Biochemist: Which surface of this bacterial SCP2 domain-containing protein does our nanobody cover?

Target: MEFTALLSFLVSIFDGAAKTNENFKKFLMGHECAIVIKTKDNKLGKRFIFKGGQFSADDALSDFDAAMVWSDETTAFNGMKDGEEGIKRALQNHFVSIDGKVHDFTWFGAVLKFCTT

Starting binder: QLQLVESGGGLVQAGGSLRLSCTASGRTNTMGWFRQGPGKEREFVALISSKGWVTYYADSVKGRFTISRDNAKNTLYLQMNSLKSEDTAVYYCAAVIIEEGEAWPYPYWGKGTRVTVSS

The predicted pose of the binder on its target:
């Protein structure tokens, strides 16, 4: 519940910025990728797609350039709610793993910072 | 830990209006409203940027709802006009805080306030 609400909040933030902010559209032209944040059982998650200076999202959790894979919904929310430090602790404790290209998650963080500051 | 407290929910007839408020215990970056209707997943309603100049609405509420914020009071508002039975839901205040030097936000939600639109 809270995990999917967090993902919906992120989608809304990116979608709003992509439709209203010309500088953000220019920023998005710099990189293309598909990022998944999900639970390892593939029951919950979201795919974030950055292509051609545009943003979209869907539920296709198996096709990505990089994925953040959480052991379960509660662990995912508890980790992500504590920001970067929460994610670091979750990685250290093996509650989350990164599948694919770490650089794409650095990009995802930059996109998020652009949209929320 | 940031606290968000919603108020202003209640029972209203279709076509009527309500104004929701959400008071934050401190400064926030992006804020927004989400809602969860009976048997439905929580869905996006509206969001507003830190400075209040950028707003974005779900298609289902565009033209009827207005999001605003008063940063001096750390308060978020949702003016809801021309209410429909489909707007019946628990409305949740949401906020993120971005710490300096970090990319990932700290998300917060309120406990919600119920809006019931009767025919």
């Amino acid at each position: 519940m809270e995990f999917t609400a967090l993902l919906s909040f992120l989608v809304s933030i990116f979608d709003g910025a992509a439709k209203t902010n010309e500088n953000f559209k220019k920023f998005l032209m710099g990189h293309e990728c598909a990022i998944v944040i999900k639970t390892k059982d593939n029951k919950l998650g979201k795919r974030f797609i950055f292509k051609g200076g545009q943003f979209s999202a869907d539920d296709a959790l198996s096709d990505f350039d990089a994925a953040m894979v959480w052991s379960d919904e509660t662990t995912a929310f508890n980790g992500m709610k504590d920001g970067e430090e929460g994610i670091k602790r979750a990685l250290q404790n093996h509650f989350v793993s990164i599948d694919g290209k770490v650089h794409d998650f650095t990009w995802f963080g930059a996109v998020l910072k652009f949209c929320t500051t | 830990q940031l606290q968000l407290v919603e108020s202003g929910g209640g029972l209203v007839q279709a076509g009527g209006s309500l104004r929701l408020s959400c008071t934050a215990s401190g400064r926030t970056n992006t804020m927004g409203w989400f809602r969860q209707g009976p048997g439905k997943e929580r869905e996006f309603v509206a969001l507003i940027s830190s400075k209040g100049w950028v707003t974005y609405y779900a298609d289902s509420v565009k033209g009827r709802f207005t999001i605003s914020r008063d940063n001096a009071k750390n308060t978020l508002y949702l003016q809801m006009n021309s209410l429909k039975s489909e707007d019946t839901a628990v409305y949740y205040c949401a906020a993120v805080i971005i710490e300096e030097g970090e990319a990932w936000p700290y998300p917060y939600w309120g406990k919600g306030t119920r809006v019931t639109v009767s025919s």

Structural biologist: A mostly helical face, including the target's stretch from A5 to K19 and patches around G83 and L112. All structures and outcomes here are computed predictions, not measurements. Numbering runs sequentially along each chain, without an antibody scheme. Each design mutates the best binder so far, the reference.

Biochemist: What about Y to K at position 56 with V to K at position 96?

Structural biologist: Y56 hydrogen-bonds to target D15 and K19, while V96 rests against target F9 and T116. The predicted loss is large. No reliable pose emerges, but burying a charge beside target F9 is plausibly costly.

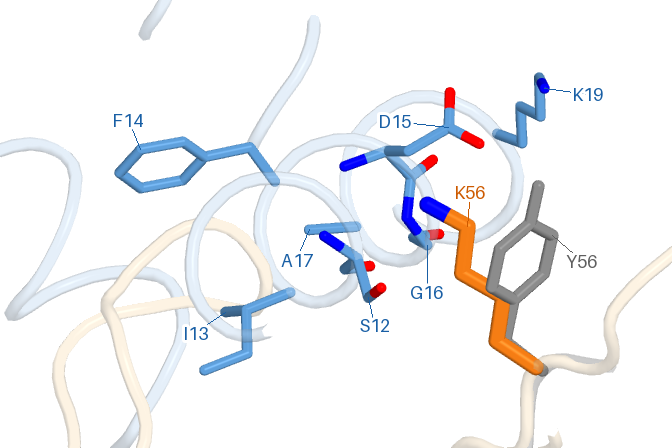
Y to K at position 56, overlaid on the earlier pose near target D15 and K19, with the old side chain gray, the new orange and target residues blue. In every panel, a dashed line is a polar contact in that particular model; the text follows the consensus of the predictions, so the two can differ.

Biochemist: And L to N at position 47 with W to S at position 104?

Structural biologist: L47 touches target S12 and I13; W104 sits among target I37, M68, I87, F105 and F108. This design underperforms in silico. N47 hydrogen-bonds to target S12, but S104 only grazes the surface, probably leaving a hydrophobic pocket empty.

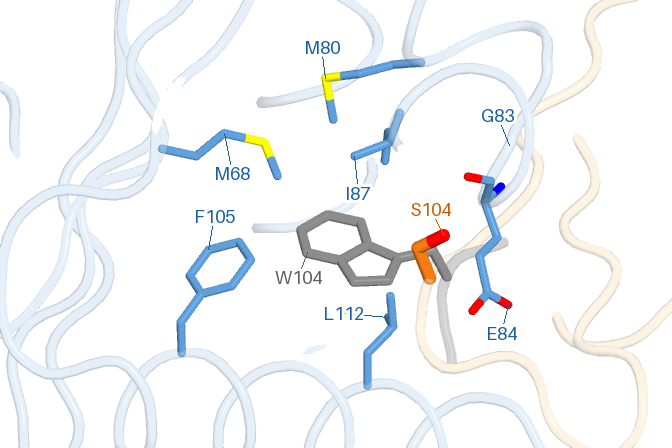
W to S at position 104, among target M68, I87 and F105.

Biochemist: N to D at position 29 and A to I at position 103?

Structural biologist: N29 hydrogen-bonds to the backbone of target T116, and A103 touches target G109. Predicted binding is essentially unchanged. D29 loses its bond, while I103 keeps its contact and adds a backbone hydrogen bond to target E84, so the effects may cancel.

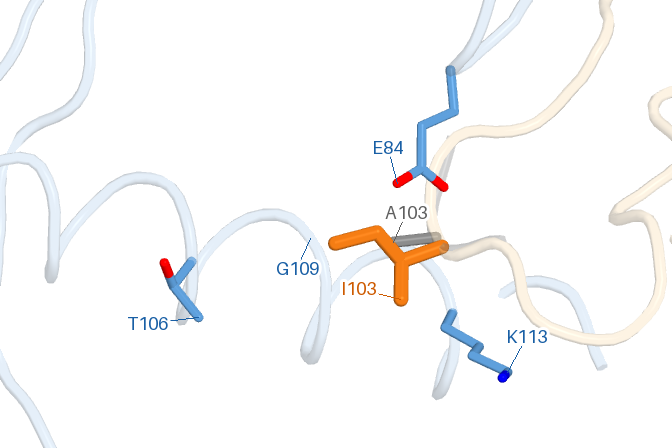
A to I at position 103, near target E84 and G109.

Biochemist: What does V to R at position 54 do?

Structural biologist: V54 hardly reaches target T20. The mutation brings a large predicted gain and gives us a new reference. R54 lies against target T20 and N21 without a salt bridge, suggesting that its reach is what helps.

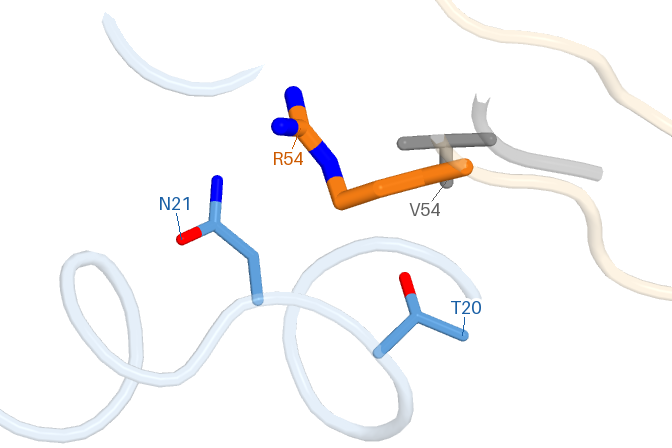
V to R at position 54, beside target T20 and N21.

Biochemist: I to V at position 98 with A to T at position 103?

Structural biologist: I98 contacts target K113, T116 and T117; A103 touches target G109, and its backbone now bonds to target E84. The pair is predicted to improve binding, and both are carried forward. V98 retains only target T117, T103 keeps alanine's contacts, and binder W104 regains a contact with target F105 lost in the previous design. The contacts offer no clear explanation.

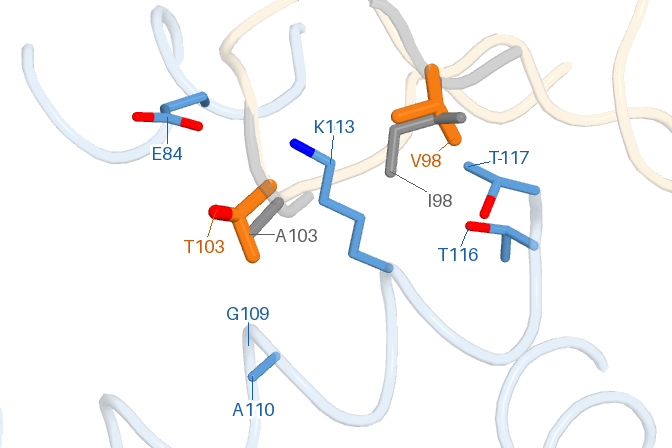
A to T at position 103 and I to V at position 98, near target E84, G109 and T117.

Biochemist: How about Y to H at position 56 and T to P at position 103?

Structural biologist: Y56 bonds to target D15 and K19, and T103's backbone to target E84. Predicted binding falls sharply. H56 keeps only the aspartate bond, and P103, lacking an amide hydrogen, loses the backbone bond. Either could matter.

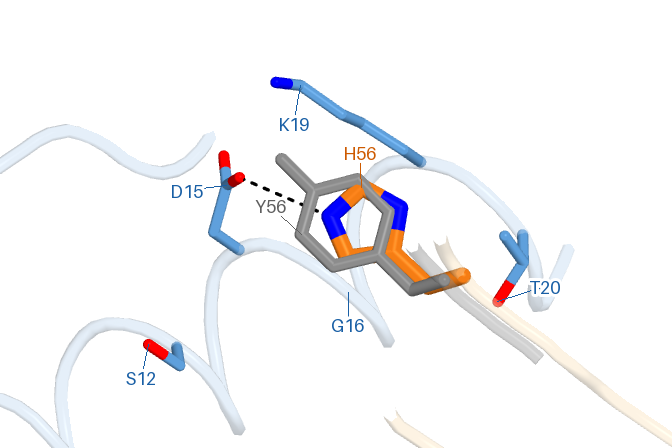
Y to H at position 56, near target D15, G16 and K19.

Biochemist: T to S at position 30 with Y to K at position 56?

Structural biologist: T30 hydrogen-bonds to the backbone of target T116; Y56 covers target D15, G16, K19 and T20. The design underperforms badly in silico. S30 loses its bond. K56 forms a salt bridge with target D15, but nearby target K19 probably repels it.

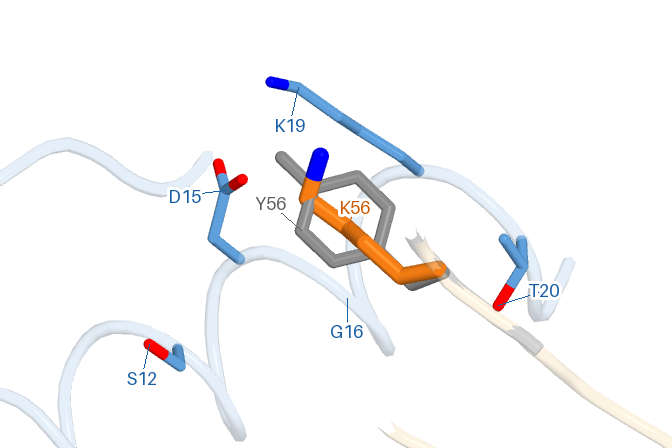
Y to K at position 56, facing target D15 and K19.

Biochemist: T to S at position 55 and P to D at position 105?

Structural biologist: T55 brushes target T20, and P105 leans on target L112. There is a large predicted loss, with no dependable pose to inspect. A carboxylate against leucine is my suspect, though neither mutation is isolated.

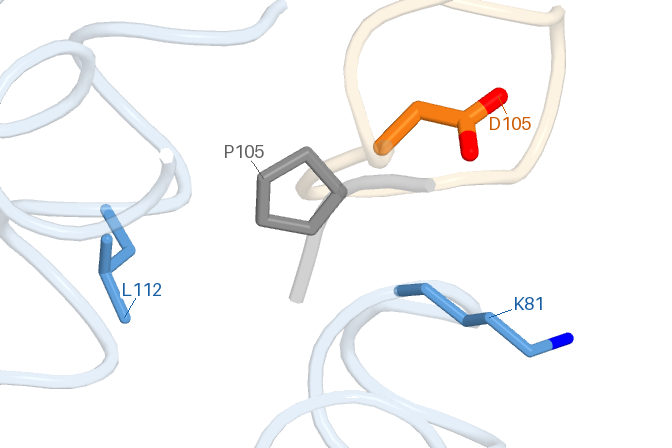
P to D at position 105, near target K81 and L112.

Biochemist: What of T to D at position 30 with Y to R at position 56?

Structural biologist: T30 bonds to target T116, and Y56 to target D15 and K19. Replacing both is predicted to impair binding severely. The binder cannot be placed confidently, so disruption of these two polar anchors is only a guess.

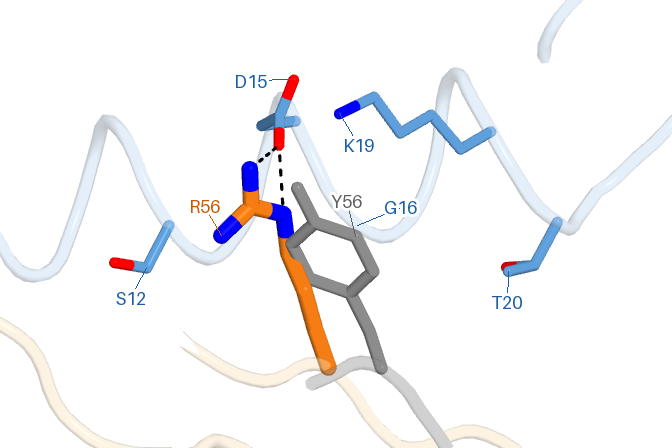
Y to R at position 56, near target D15, G16 and K19.

Biochemist: L to Y at position 47 and E to N at position 102?

Structural biologist: L47 meets target S12 and I13. E102 makes a backbone hydrogen bond with target K113, close to the target's acidic E84 and E85. The result is a large predicted loss. Y47 adds bonds to the target backbone at I13 and A17, while N102 sheds the charge conflict but loses its bond. That loss or tyrosine's bulk may outweigh the apparent benefits.

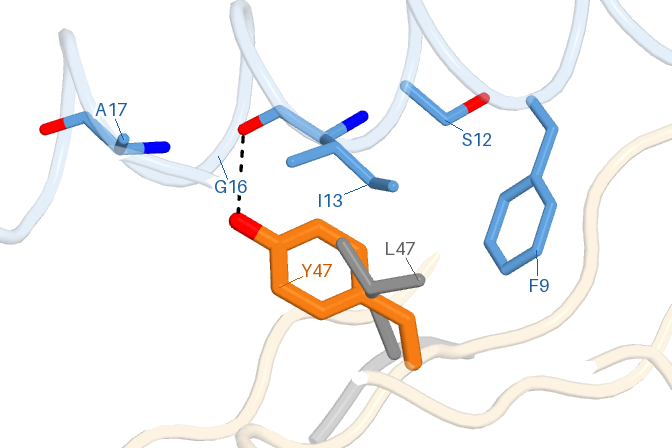
L to Y at position 47, beside target S12, I13 and A17.

Biochemist: And T to S at position 30 alone?

Structural biologist: T30 holds the backbone of target T116. Serine underperforms in silico. It scarcely reaches that residue, so threonine's methyl may orient the hydroxyl for bonding. The drop is smaller than when K56 accompanies it, implying that lysine carries its own cost.

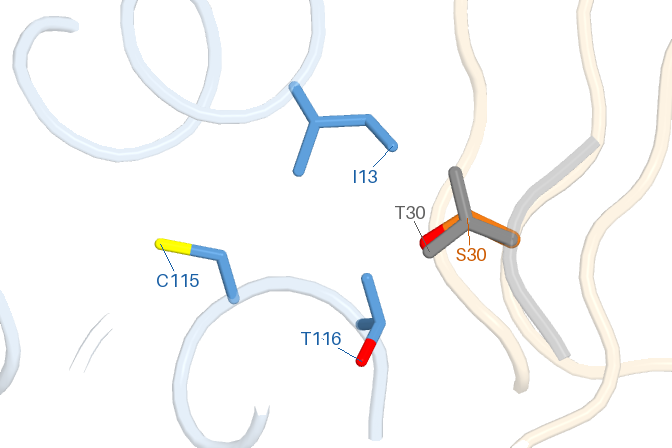
T to S at position 30, near target C115 and T116.

Biochemist: R to H at position 54 with Y to R at position 56?

Structural biologist: R54 contacts target T20 and N21; Y56 bonds to target D15 and K19. This is a predicted loss. H54 keeps both contacts and bonds to the backbone of target T20. R56 pairs with target D15 but approaches the positive target K19, making it the likelier cause.

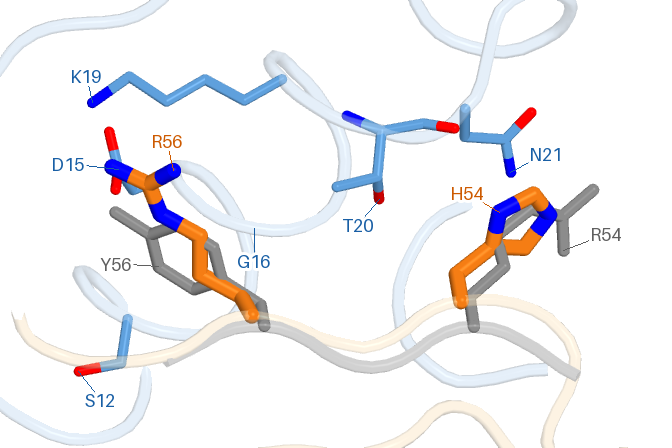
Y to R at position 56 and R to H at position 54, near target D15, K19 and T20.

Biochemist: N to E at position 29 and Y to L at position 56?

Structural biologist: N29 now only skims target T116 and T117, while Y56 bonds to target D15 and K19. The pair is predicted to impair binding. E29 touches target T117, and L56 touches target D15 and G16, but tyrosine's hydrogen bonds are gone, which probably hurts.

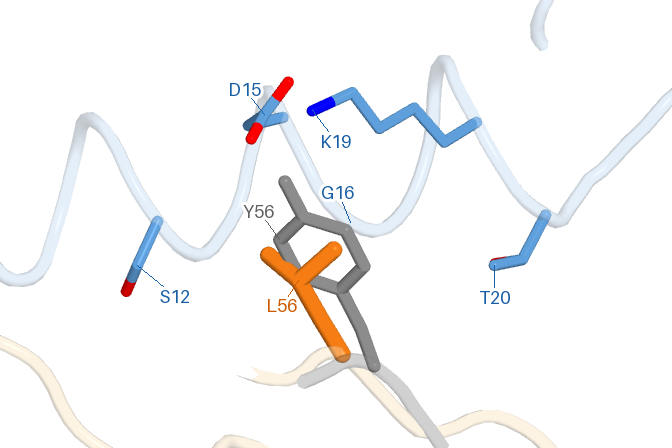
Y to L at position 56, over target D15 and G16.

Biochemist: How about I to V at position 97 with P to F at position 107?

Structural biologist: I97 has no lasting target contact; P107 touches target L6 and K81. This design outperforms the reference in silico and replaces it. V97 stays off the interface, whereas F107 adds target F9 and L10, plus a backbone-to-backbone bond with target K81. Fuller hydrophobic packing is the likely reason, although the two mutations are not separated.

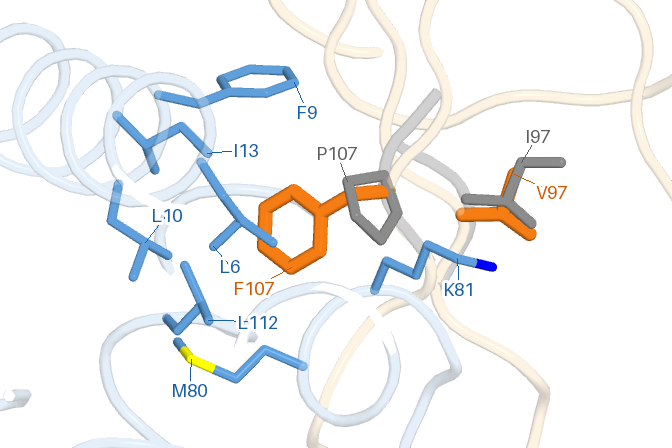
P to F at position 107 and I to V at position 97, with target L6, F9, L10 and K81.

Biochemist: L to F at position 47 and Y to P at position 56?

Structural biologist: In this reference, L47 contacts target F9, S12 and I13, and Y56 covers its usual patch, bonding to target D15. Predicted binding drops steeply. F47 keeps only target F9 and P56 only target G16, suggesting a poorer fit along that helix.

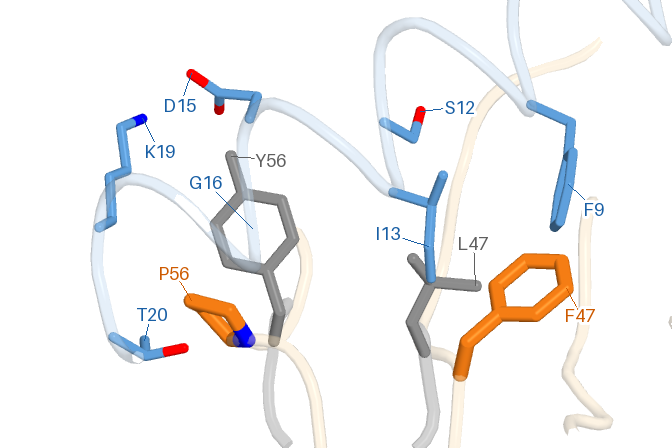
Y to P at position 56 and L to F at position 47, along target F9, D15 and G16.

Biochemist: L to I at position 47 with R to K at position 54?

Structural biologist: L47 touches target F9, S12 and I13; R54 touches target T20 and N21. The outcome is neutral in silico, so the reference stays. Both replacements preserve those contacts, presumably through similar chemistry, though binder Y56 loses its bond to target D15.

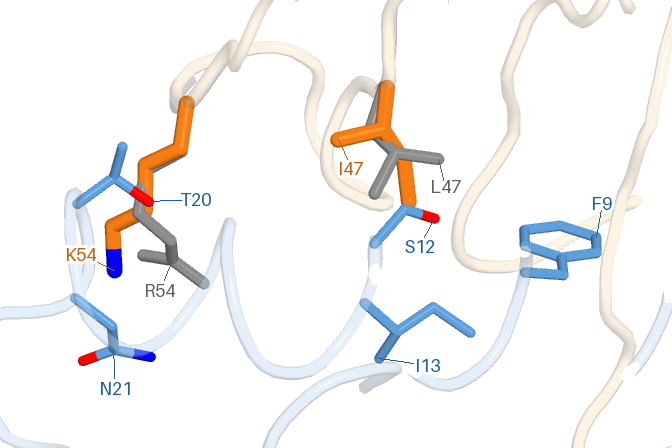
L to I at position 47 and R to K at position 54, near target F9, I13 and T20.

Biochemist: W to D at position 53 and R to S at position 54?

Structural biologist: W53 makes no persistent contact, and R54 lies on target T20 and N21. Predicted binding holds about level, and the reference is kept. D53 also stays clear of the target, while S54 hydrogen-bonds to target T20, perhaps compensating for arginine's packing.

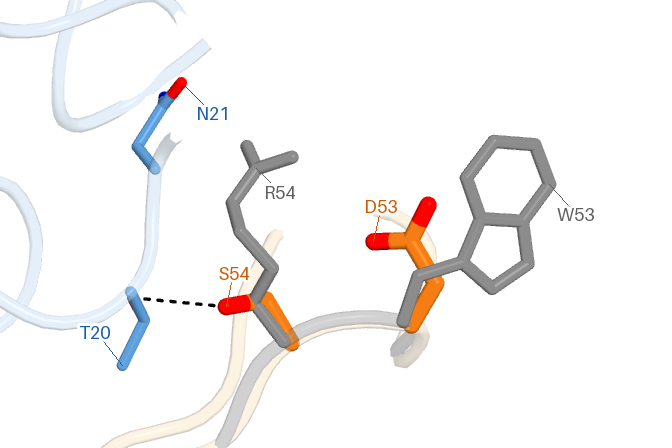
R to S at position 54 and W to D at position 53, with target T20 and N21.

Biochemist: Which design ranks highest overall?

Structural biologist: The one carrying R54, V97, V98, T103 and F107, with a confidently modelled interface and a large predicted gain over the start.

Its sequence: QLQLVESGGGLVQAGGSLRLSCTASGRTNTMGWFRQGPGKEREFVALISSKGWRTYYADSVKGRFTISRDNAKNTLYLQMNSLKSEDTAVYYCAAVVVEEGETWPYFYWGKGTRVTVSS

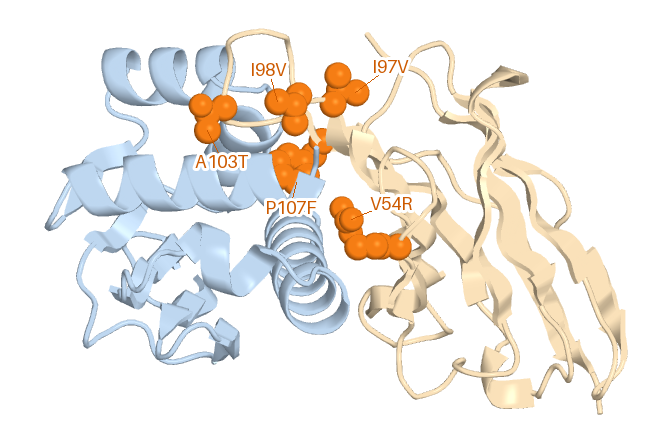
The final complex, target pale blue and binder pale orange, with side chains that differ from the start as orange spheres.

Biochemist: So what does this target want from a binder?

Structural biologist: The predictions favor a hydrophobic center: binder F34, V96, F107 and W109 around target F9, W104 in the pocket by target I87 and F108, and P105 on target L112. At binder position 47, leucine or isoleucine appears to fit.

Around that center, they favor binder T30 bonding to target T116, T103 keeping its backbone bond to target E84, and a residue at 54 that engages target T20. Arginine does so, and lysine or serine appears tolerated, so positive charge seems unnecessary. Binder Y56 suits the target's neighboring D15 and K19, probably because a neutral ring covers both without repulsion. Every design replacing it underperforms in silico, though always with a second mutation.

With that same caution about paired mutations, the predictions argue against positive charge at binder position 56, charges at 96 or 105, aromatics at 47, proline at 56 or 103, and shrinking W104.